Side-chain substitutions in a minibinder against a thiol-disulfide isomerase/thioredoxin

The starting design was an 85-residue minibinder that lay against a thiol-disulfide isomerase/thioredoxin mainly through its first helix.

Target sequence: MKYLLSALFVVITLSSFAQTQYEVIEKSGRRILKGIINRDLLANDTTFKWFRQQQEGYKPDTEIVSNIKSKAAEVQYLVFGGTWCGDTRFLLPKFYSLLDAAGVNEDRVSLVAVDYSKKTIGNLSEAFNIQRVPTFIVLKDGKEVGRVVEYGTTGQWDKEISEIVSGKK

Starting binder sequence: QFERYSMYYKDGRFYIVDDDGEEYDPEDFSPEELRELGKYLFLRTIQRVRDELGEEELREYTRALFEKMKDFFGLSDEFLEKVLQ

Predicted starting complex, target first:
Amino acid sequence: MKYLLSALFVVITLSSFAQTQYEVIEKSGRRILKGIINRDLLANDTTFKWFRQQQEGYKPDTEIVSNIKSKAAEVQYLVFGGTWCGDTRFLLPKFYSLLDAAGVNEDRVSLVAVDYSKKTIGNLSEAFNIQRVPTFIVLKDGKEVGRVVEYGTTGQWDKEISEIVSGKK
Amino acid sequence: QFERYSMYYKDGRFYIVDDDGEEYDPEDFSPEELRELGKYLFLRTIQRVRDELGEEELREYTRALFEKMKDFFGLSDEFLEKVLQ
């Protein structure tokens, strides 16, 4: 009986897994997040109104969406961004719109916020060699298969992500 | 870190400024640094107007911006062709 109750209690506690671990830095009138965050912290806070605003008008190409959708169950994304960063504010909301259009489950995305020095918890920026944000890393089977830094090499950041995901060139 | 730089065009030439309002000459960068900065600024500019222009207008804007920037930043025609694909 006591082992059954202990097993039941452990199962219940394991299902209460936390998805975020971050600190808030207030500097120069800005609210800066540092650590592991998620979309809801940005989308549901009026201090980050740019998130919903920057989704407006973005309509990803149907071929790009299709390429990402074709691998939706195989791919994970590791994304580094700065809530202070103009490029992150422009691109990150559109990245989530793209994944939504492709039917990608949000649990496929790990979102990491960095400070002005590109530092974050657990030396994650150093471990992944993050020099600039946003950086969109595509993973398959736990291995990085490619990344897009900021606007990519061509400016077509969304197309470049889709090519990495699908393996098309 | 390229995101702290901006450019503007005045009286027939480009100026490079940072977030603190400090101006930079092209000689403040190595040729490779200047070229990579120019690619970054070019791509950022194009992407931030992409949703406001039609396809034909965007291509014309992209070509015009490239012609203004290429000599100052050392941008190649190969780079432009990749952007226009």

On that helix, Y40, L43, R44 and Q47 lined the target loop running from E150 to G155, while Y40 and R48 engaged target D87 and R50 paired with target D158. Binder E3 formed a salt bridge with target K118, and at the other end of the chain V83 and Q85 met target T154 and Q156. All structures and effects were computed, by comparing predicted interfaces, and none was measured. Each variant was built on the incumbent, the best design up to that point.

1. The first substitution was Q1G, at a terminal loop residue that only grazed target K118. Predicted affinity increased relative to the starting design, and the variant became the incumbent. Glycine kept the same marginal contact, so the contacts did not explain the gain.

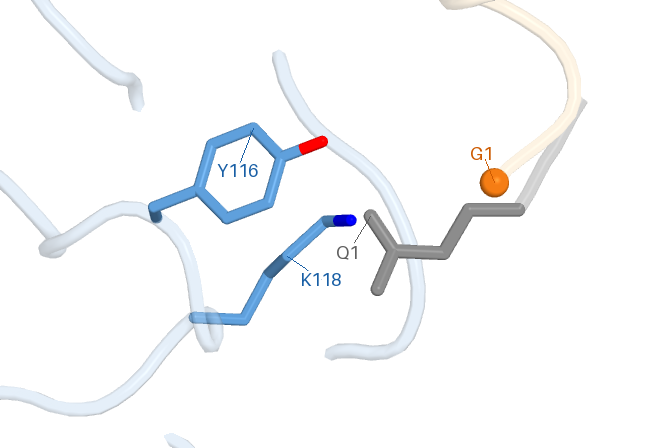
Binder substitution Q1G beside target Y116 and K118, with the old side chain in gray, the new one in orange and the target's residues in blue. The close-ups each come from a single predicted structure, whose polar contacts are dashed; the text follows the consensus of the predictions, so the two can differ.

2. R50Y replaced the helix 1 arginine that formed a salt bridge with target D158. The predicted effect on binding was strongly negative, and the substitution was discarded. The variant could not be placed reliably on the target. Tyrosine has no positive charge to offer an aspartate, so loss of the ion pair was the likely cause.

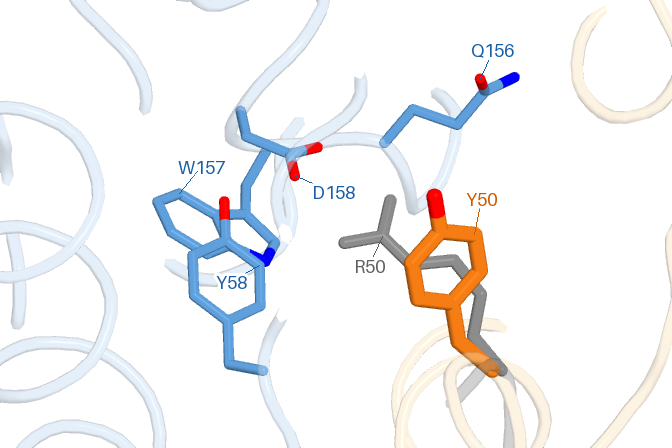
R50Y laid onto the incumbent's pose, with target Y58, W157 and D158.

3. F2E, R48W, D51Y and V83H were introduced together. Binder R48 had formed a salt bridge with target D87, hydrogen-bonded to Y151 and the G86 backbone, and rested against F90. Binder V83 had lain against target T154, F2 had brushed R132, and D51 had skirted G57, Y58 and K94. Binding was expected to decrease sharply, and the incumbent stood. No dependable pose emerged. Tryptophan could hardly have reproduced the arginine's polar network, although the loss could not be assigned to any one substitution.

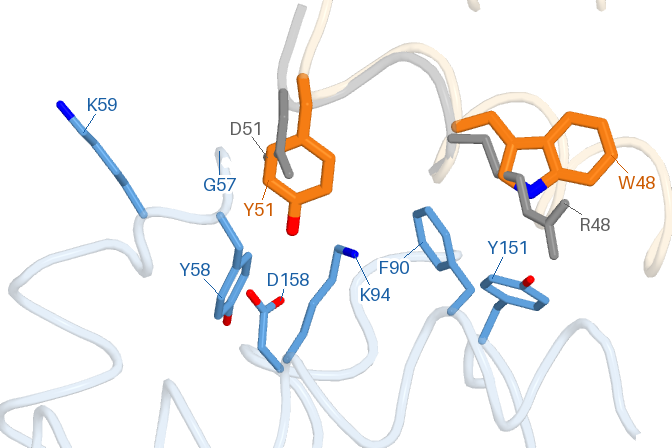
R48W and D51Y laid onto the incumbent's pose, with target Y58, F90, K94 and Y151.

4. R48E changed only the arginine that linked target G86, D87, F90 and Y151. The predicted association was heavily disfavored relative to the incumbent, which was retained. The variant's position on the target was uncertain. Glutamate cannot donate the hydrogen bonds that arginine does, and it would set a negative charge beside target D87, probably turning attraction into repulsion.

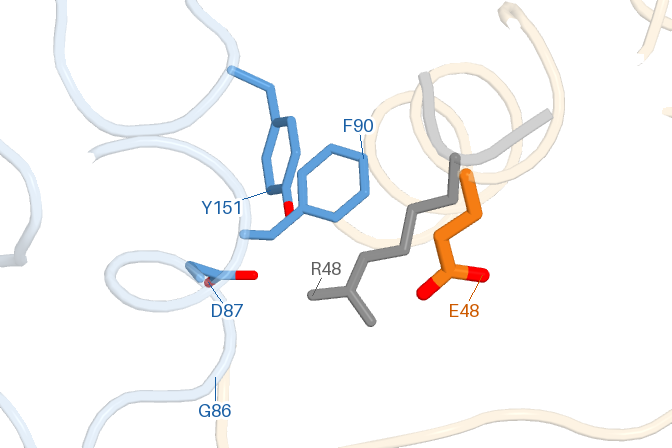
R48E laid onto the incumbent's pose, with target G86, D87, F90 and Y151.

5. F79A shortened a helix 3 phenylalanine that made only faint contact with target T153. Carrying it, the binder was predicted to bind far worse, and it was set aside. No well-defined complex was obtained. So small a contact did not account for the loss; the ring may instead have supported the binder's own fold.

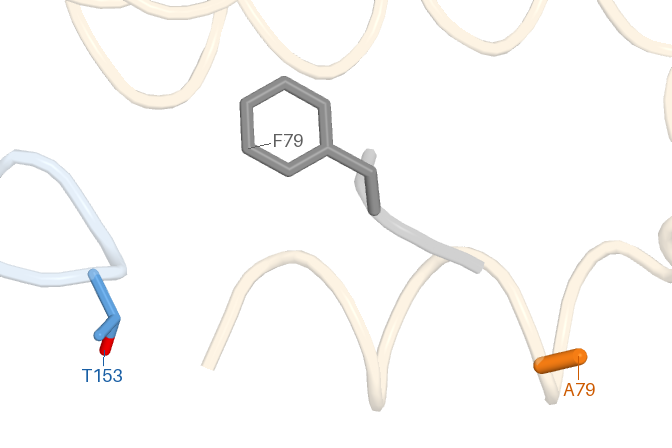
F79A laid onto the incumbent's pose, with target T153.

6. V83Y enlarged the helix 3 valine that sat against target T154. One would expect this variant to bind much more weakly than the incumbent, and it was not kept. Its docking was unresolved. The site may have room only for a compact aliphatic side chain, a reading consistent with the earlier variant containing V83H.

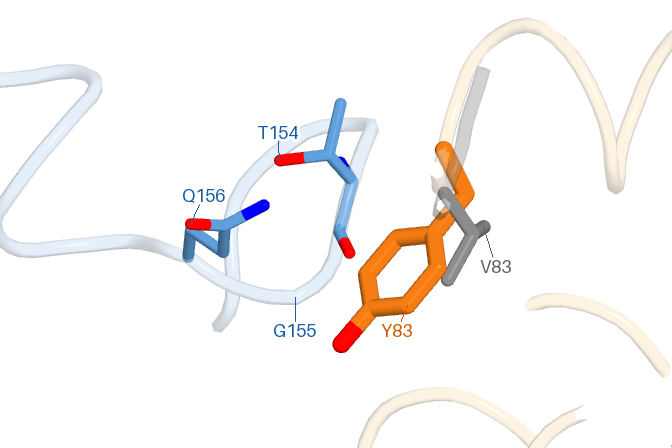
V83Y laid onto the incumbent's pose, with target T154, G155 and Q156.

7. D51M altered a helix 1 aspartate at the fringe of target G57, Y58 and K94. Predicted affinity fell steeply, leaving the incumbent in place. The new contacts could not be established, and the old ones were too light to explain the result. One possibility was that the negative charge complemented target K94 even without a salt bridge.

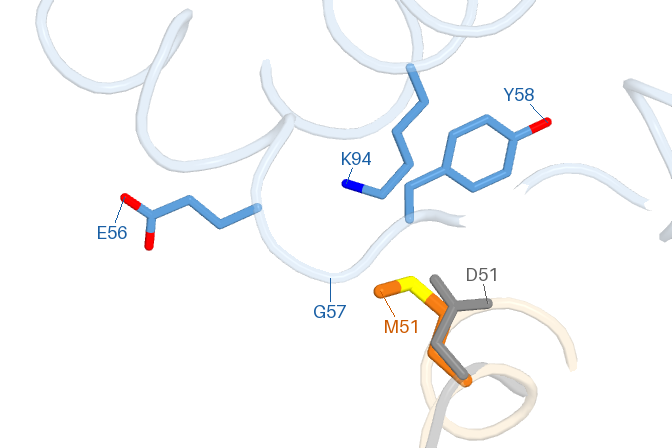
D51M with target G57, Y58 and K94.

8. The next variant combined E3D, R44T, Q47K and V83P. Binder E3 had paired with target K118 while lying near the like-charged E150. In the incumbent, R44 lay against target Y151, Q47 against Y151 and W157, and V83 against T154. The computed effect on binding was markedly negative, and all four were dropped. No trustworthy arrangement was found. Proline could have distorted helix 3, and the shorter residues at 3 and 44 could have fallen short of their partners, but these effects were not separable.

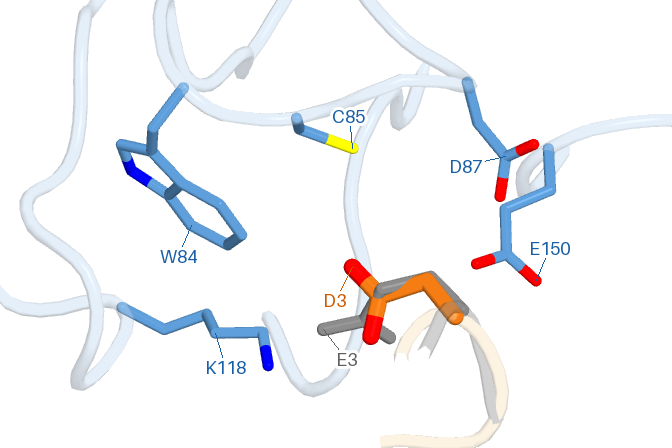
E3D laid onto the incumbent's pose, with target W84, D87, K118 and E150.

9. D51R reversed the charge of the aspartate bordering target G57, Y58 and K94. Binding was expected to decrease greatly, so the aspartate stayed. The complex was poorly defined. Arginine might have been repelled by target K94, but since neutral methionine had also fared badly, loss of the short acidic side chain was the simpler inference.

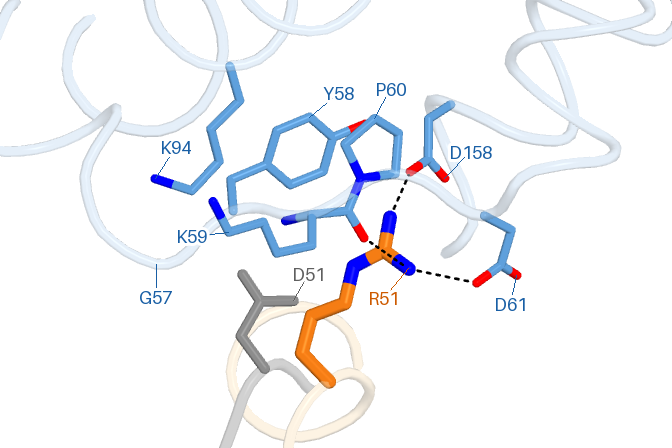
D51R with target Y58, K59, K94 and D158.

10. F2S, R4W, R48Q and D51L were made at once. Binder F2 had grazed target R132, R4 had no persistent partner, R48 had held the network around target D87, and D51 had lain at the edge of target Y58. The modelled association was disfavored relative to the incumbent, and the set was rejected. The pose was again uncertain. Glutamine can donate hydrogen bonds but cannot form a salt bridge, which may have contributed. Why the decline was milder than for the single substitutions at 48 and 51 remained unclear.

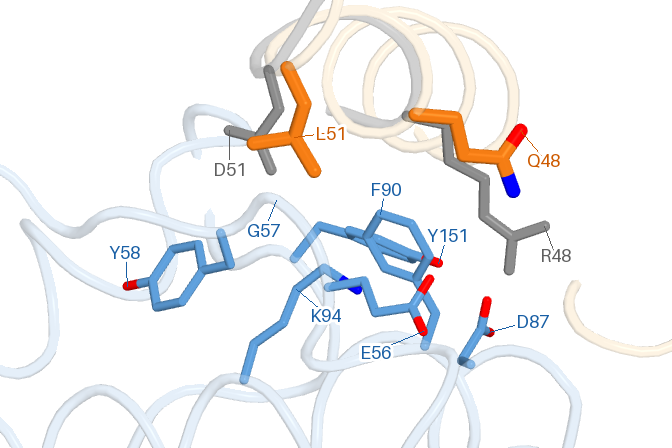
R48Q and D51L with target Y58, D87, F90, K94 and Y151.

11. F2I, Y40W, Q47H and R48F formed the next set. Binder Y40 had hydrogen-bonded to target D87 and lain against D87, E150 and Y151. Binder Q47 had met target Y151 and W157, R48 had bridged D87 and Y151, and F2 had brushed R132. With these changes the binder was predicted to bind much worse, and none was adopted. It had no reliable placement. Removing R48 was a plausible contributor, as was crowding of target Y151 by new or larger rings, but neither was isolated.

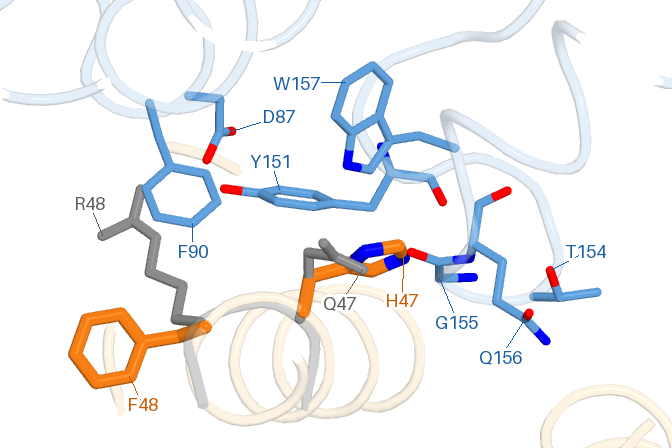
R48F and Q47H laid onto the incumbent's pose, with target D87, F90, Y151 and W157.

12. E3W replaced the loop glutamate that paired with target K118 and sat close to E150. One would expect the variant to bind more weakly, and the glutamate was retained. The tryptophan settled against target W84 and Y116. Elsewhere, binder Q47 left target W157 for G155 and hydrogen-bonded to its backbone. The new aromatic contacts, and any relief of repulsion from E150, apparently did not repay the lost salt bridge.

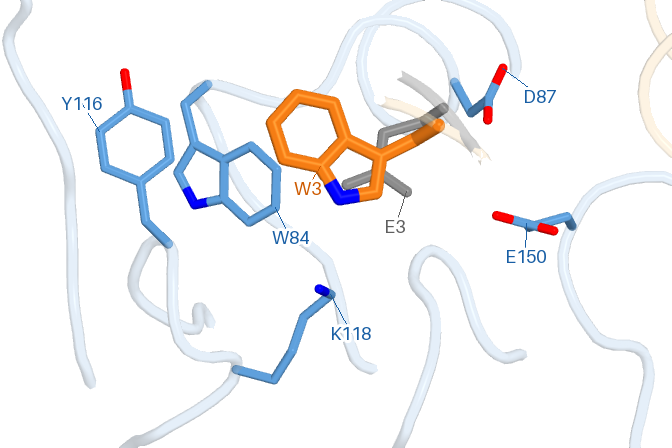
E3W with target W84, Y116, K118 and E150.

13. Y40H, R44Y, D51H and Q85W were combined. Binder Y40 had contacted target D87, E150 and Y151, and R44 had leaned on Y151, whereas D51 lay only loosely by target Y58 and Q85 by Q156 and K159. Predicted affinity dropped far below that of the incumbent, which was kept. No credible pose was available to locate the cause. The set removed D51, already seen to be sensitive, and also a positive charge near acidic target residues.

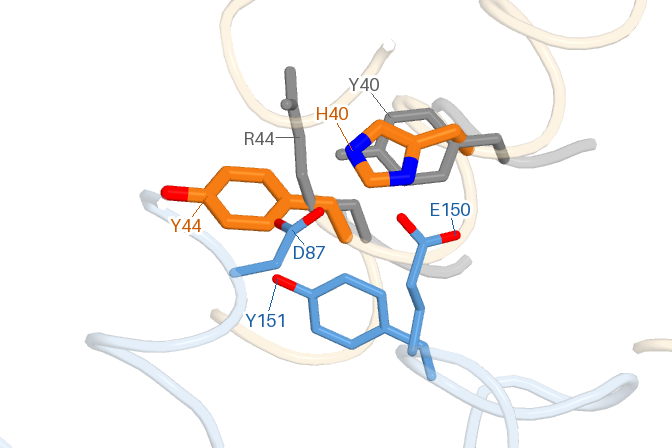
Y40H and R44Y with target D87, E150 and Y151.

14. R44Y was then examined alone, replacing the arginine that lay along target Y151. Its predicted effect on binding was strongly negative, and it was discarded. The variant's orientation could not be determined. This substitution by itself could thus have accounted for the preceding loss, although that did not clear its companions. A long, flexible cation probably suited the space by target Y151 and D87 better than a rigid, neutral ring.

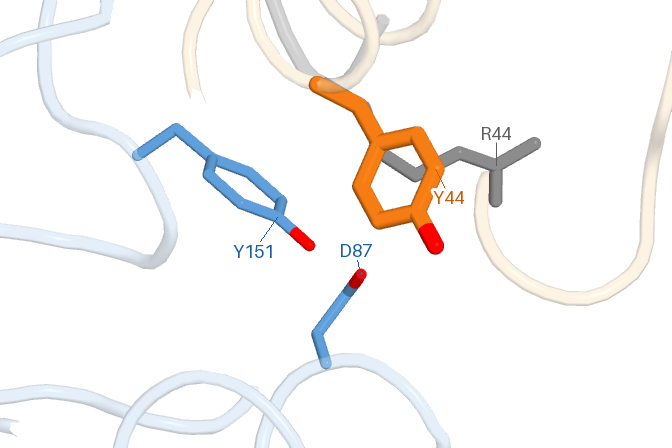
R44Y laid onto the incumbent's pose, with target D87 and Y151.

15. The next variant carried R4A, L43F, D51N and Q85N. Binder L43 had nestled against target T153, T154 and G155. Binder R4 had no regular contact, and D51 and Q85 had only glancing ones, near target Y58 and Q156 respectively. Binding was expected to decrease substantially, and the incumbent remained. The interface could not be modelled with confidence. Phenylalanine may have been too bulky for the loop, or the charge at 51 may have been missed; the variant could not distinguish these possibilities.

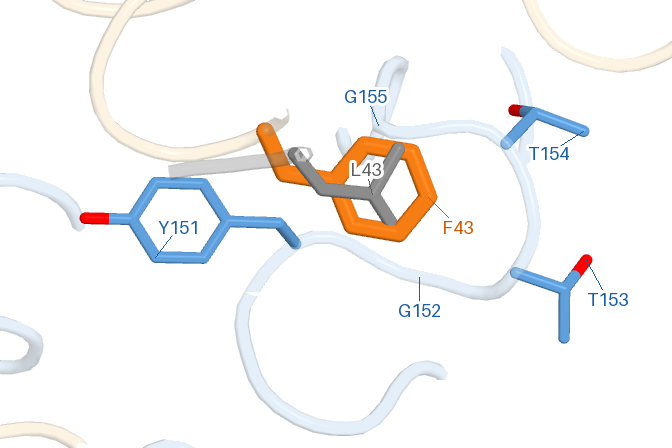
L43F with target T153, T154 and G155.

16. Q47V replaced the helix 1 glutamine lying against target Y151 and W157. The predicted association was strongly favored over the incumbent, and this variant took its place. Valine kept the contact with target Y151 and lay against G155 instead of W157. A small nonpolar side chain probably fitted closely between the ring and the glycine, without the cost of burying a flexible amide. The larger, polar lysine and histidine had appeared here only in unfavorable combinations, which was consistent with this reading.

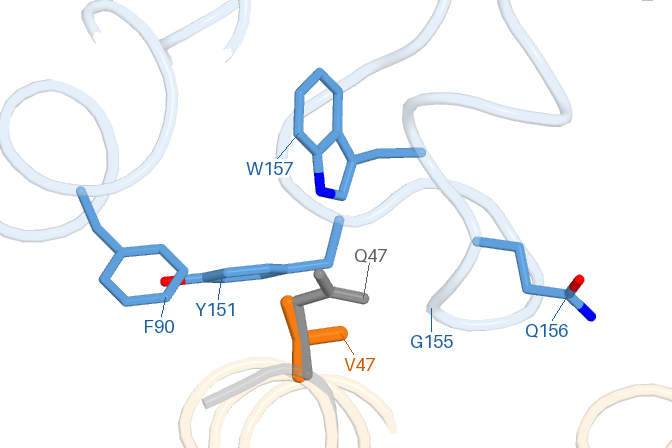
Q47V with target Y151, G155 and W157.

17. P26A, Y40F, E55K and L58H were added together. Of the old residues, only Y40 had consistently touched the target, hydrogen-bonding to D87 and lying against D87, E150 and Y151. Carrying the four, the binder was predicted to bind better, and it became the incumbent. Phenylalanine kept the ring's contacts without the hydrogen bond, and binder R44 gained a salt bridge with target D87. The other three positions stayed clear of the target. Removing the hydroxyl may have freed D87 for the arginine, although Y40F was not isolated and the distant substitutions could have contributed.

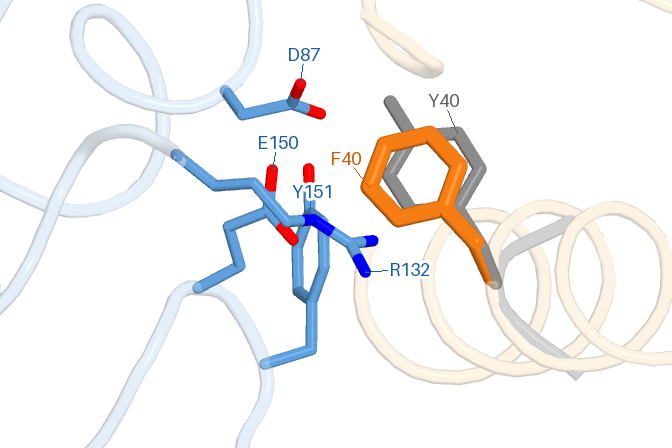
Y40F with target D87, R132, E150 and Y151.

18. E3D, F40Y, D51Q and K82L were made in one variant. In the incumbent, E3 paired with target K118 and rested against W84, F40 lay against D87, E150 and Y151, D51 now sat against Y58, and K82 grazed T154. One would expect this variant to bind more weakly, and it was not carried forward. The shorter D3 lost the salt bridge and only brushed target W84, D87 and K118. Binder Q51 kept the contact with target Y58, L82 lightly touched T154 and Q156, and R50 gained a hydrogen bond to the G155 backbone. Y40 regained its hydrogen bond to target D87 while R44 lost its salt bridge, suggesting that the two competed for the aspartate. Either lost ion pair could have contributed to the decline.

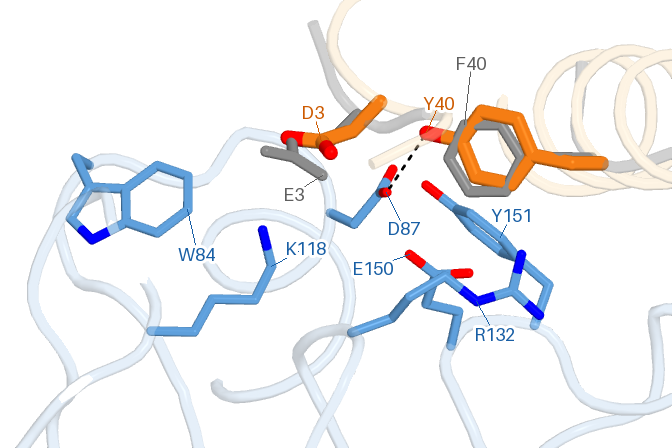
F40Y and E3D with target W84, D87, K118 and Y151.

The best design overall was variant 17, which carried Q1G, P26A, Y40F, Q47V, E55K and L58H. It was predicted to bind far better than the starting design, through a confidently modelled interface.

Final binder sequence: GFERYSMYYKDGRFYIVDDDGEEYDAEDFSPEELRELGKFLFLRTIVRVRDELGKEEHREYTRALFEKMKDFFGLSDEFLEKVLQ

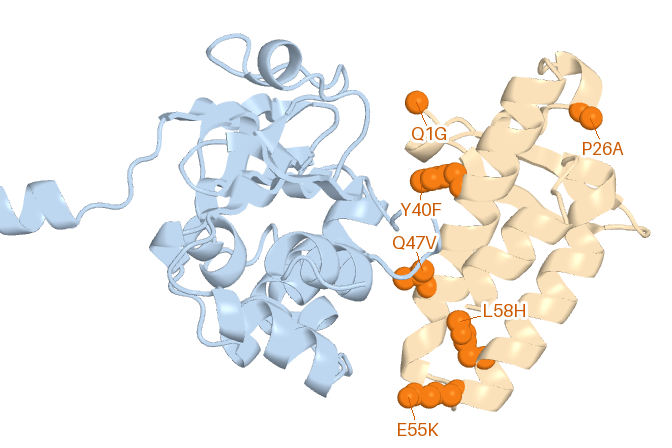
The final complex, with the target in pale blue, the binder in pale orange and the side chains that differ from the start as orange spheres.

The predictions favored a binder whose first helix supplied positive charge to the target's aspartates and close nonpolar contact to the loop around target Y151. Arginines at 44 and 48 served target D87 and Y151, with R48 also reaching G86 and F90, and arginine at 50 served target D158. Valine at 47, against target Y151 and G155, gave the largest predicted gain. An aromatic ring suited position 40, with phenylalanine tentatively preferred because it appeared to leave target D87 available to R44. Around this center, the favored design kept L43 and a compact V83 against target T154, F2 against R132, and a glutamate at 3 long enough to reach K118.

The predictions argued against replacing the three arginines, putting a bulky ring at 83, or trading the salt bridge at 3 for aromatic contact. They also favored keeping D51 and F79, where single substitutions were very costly although the original side chains had scarcely met the target.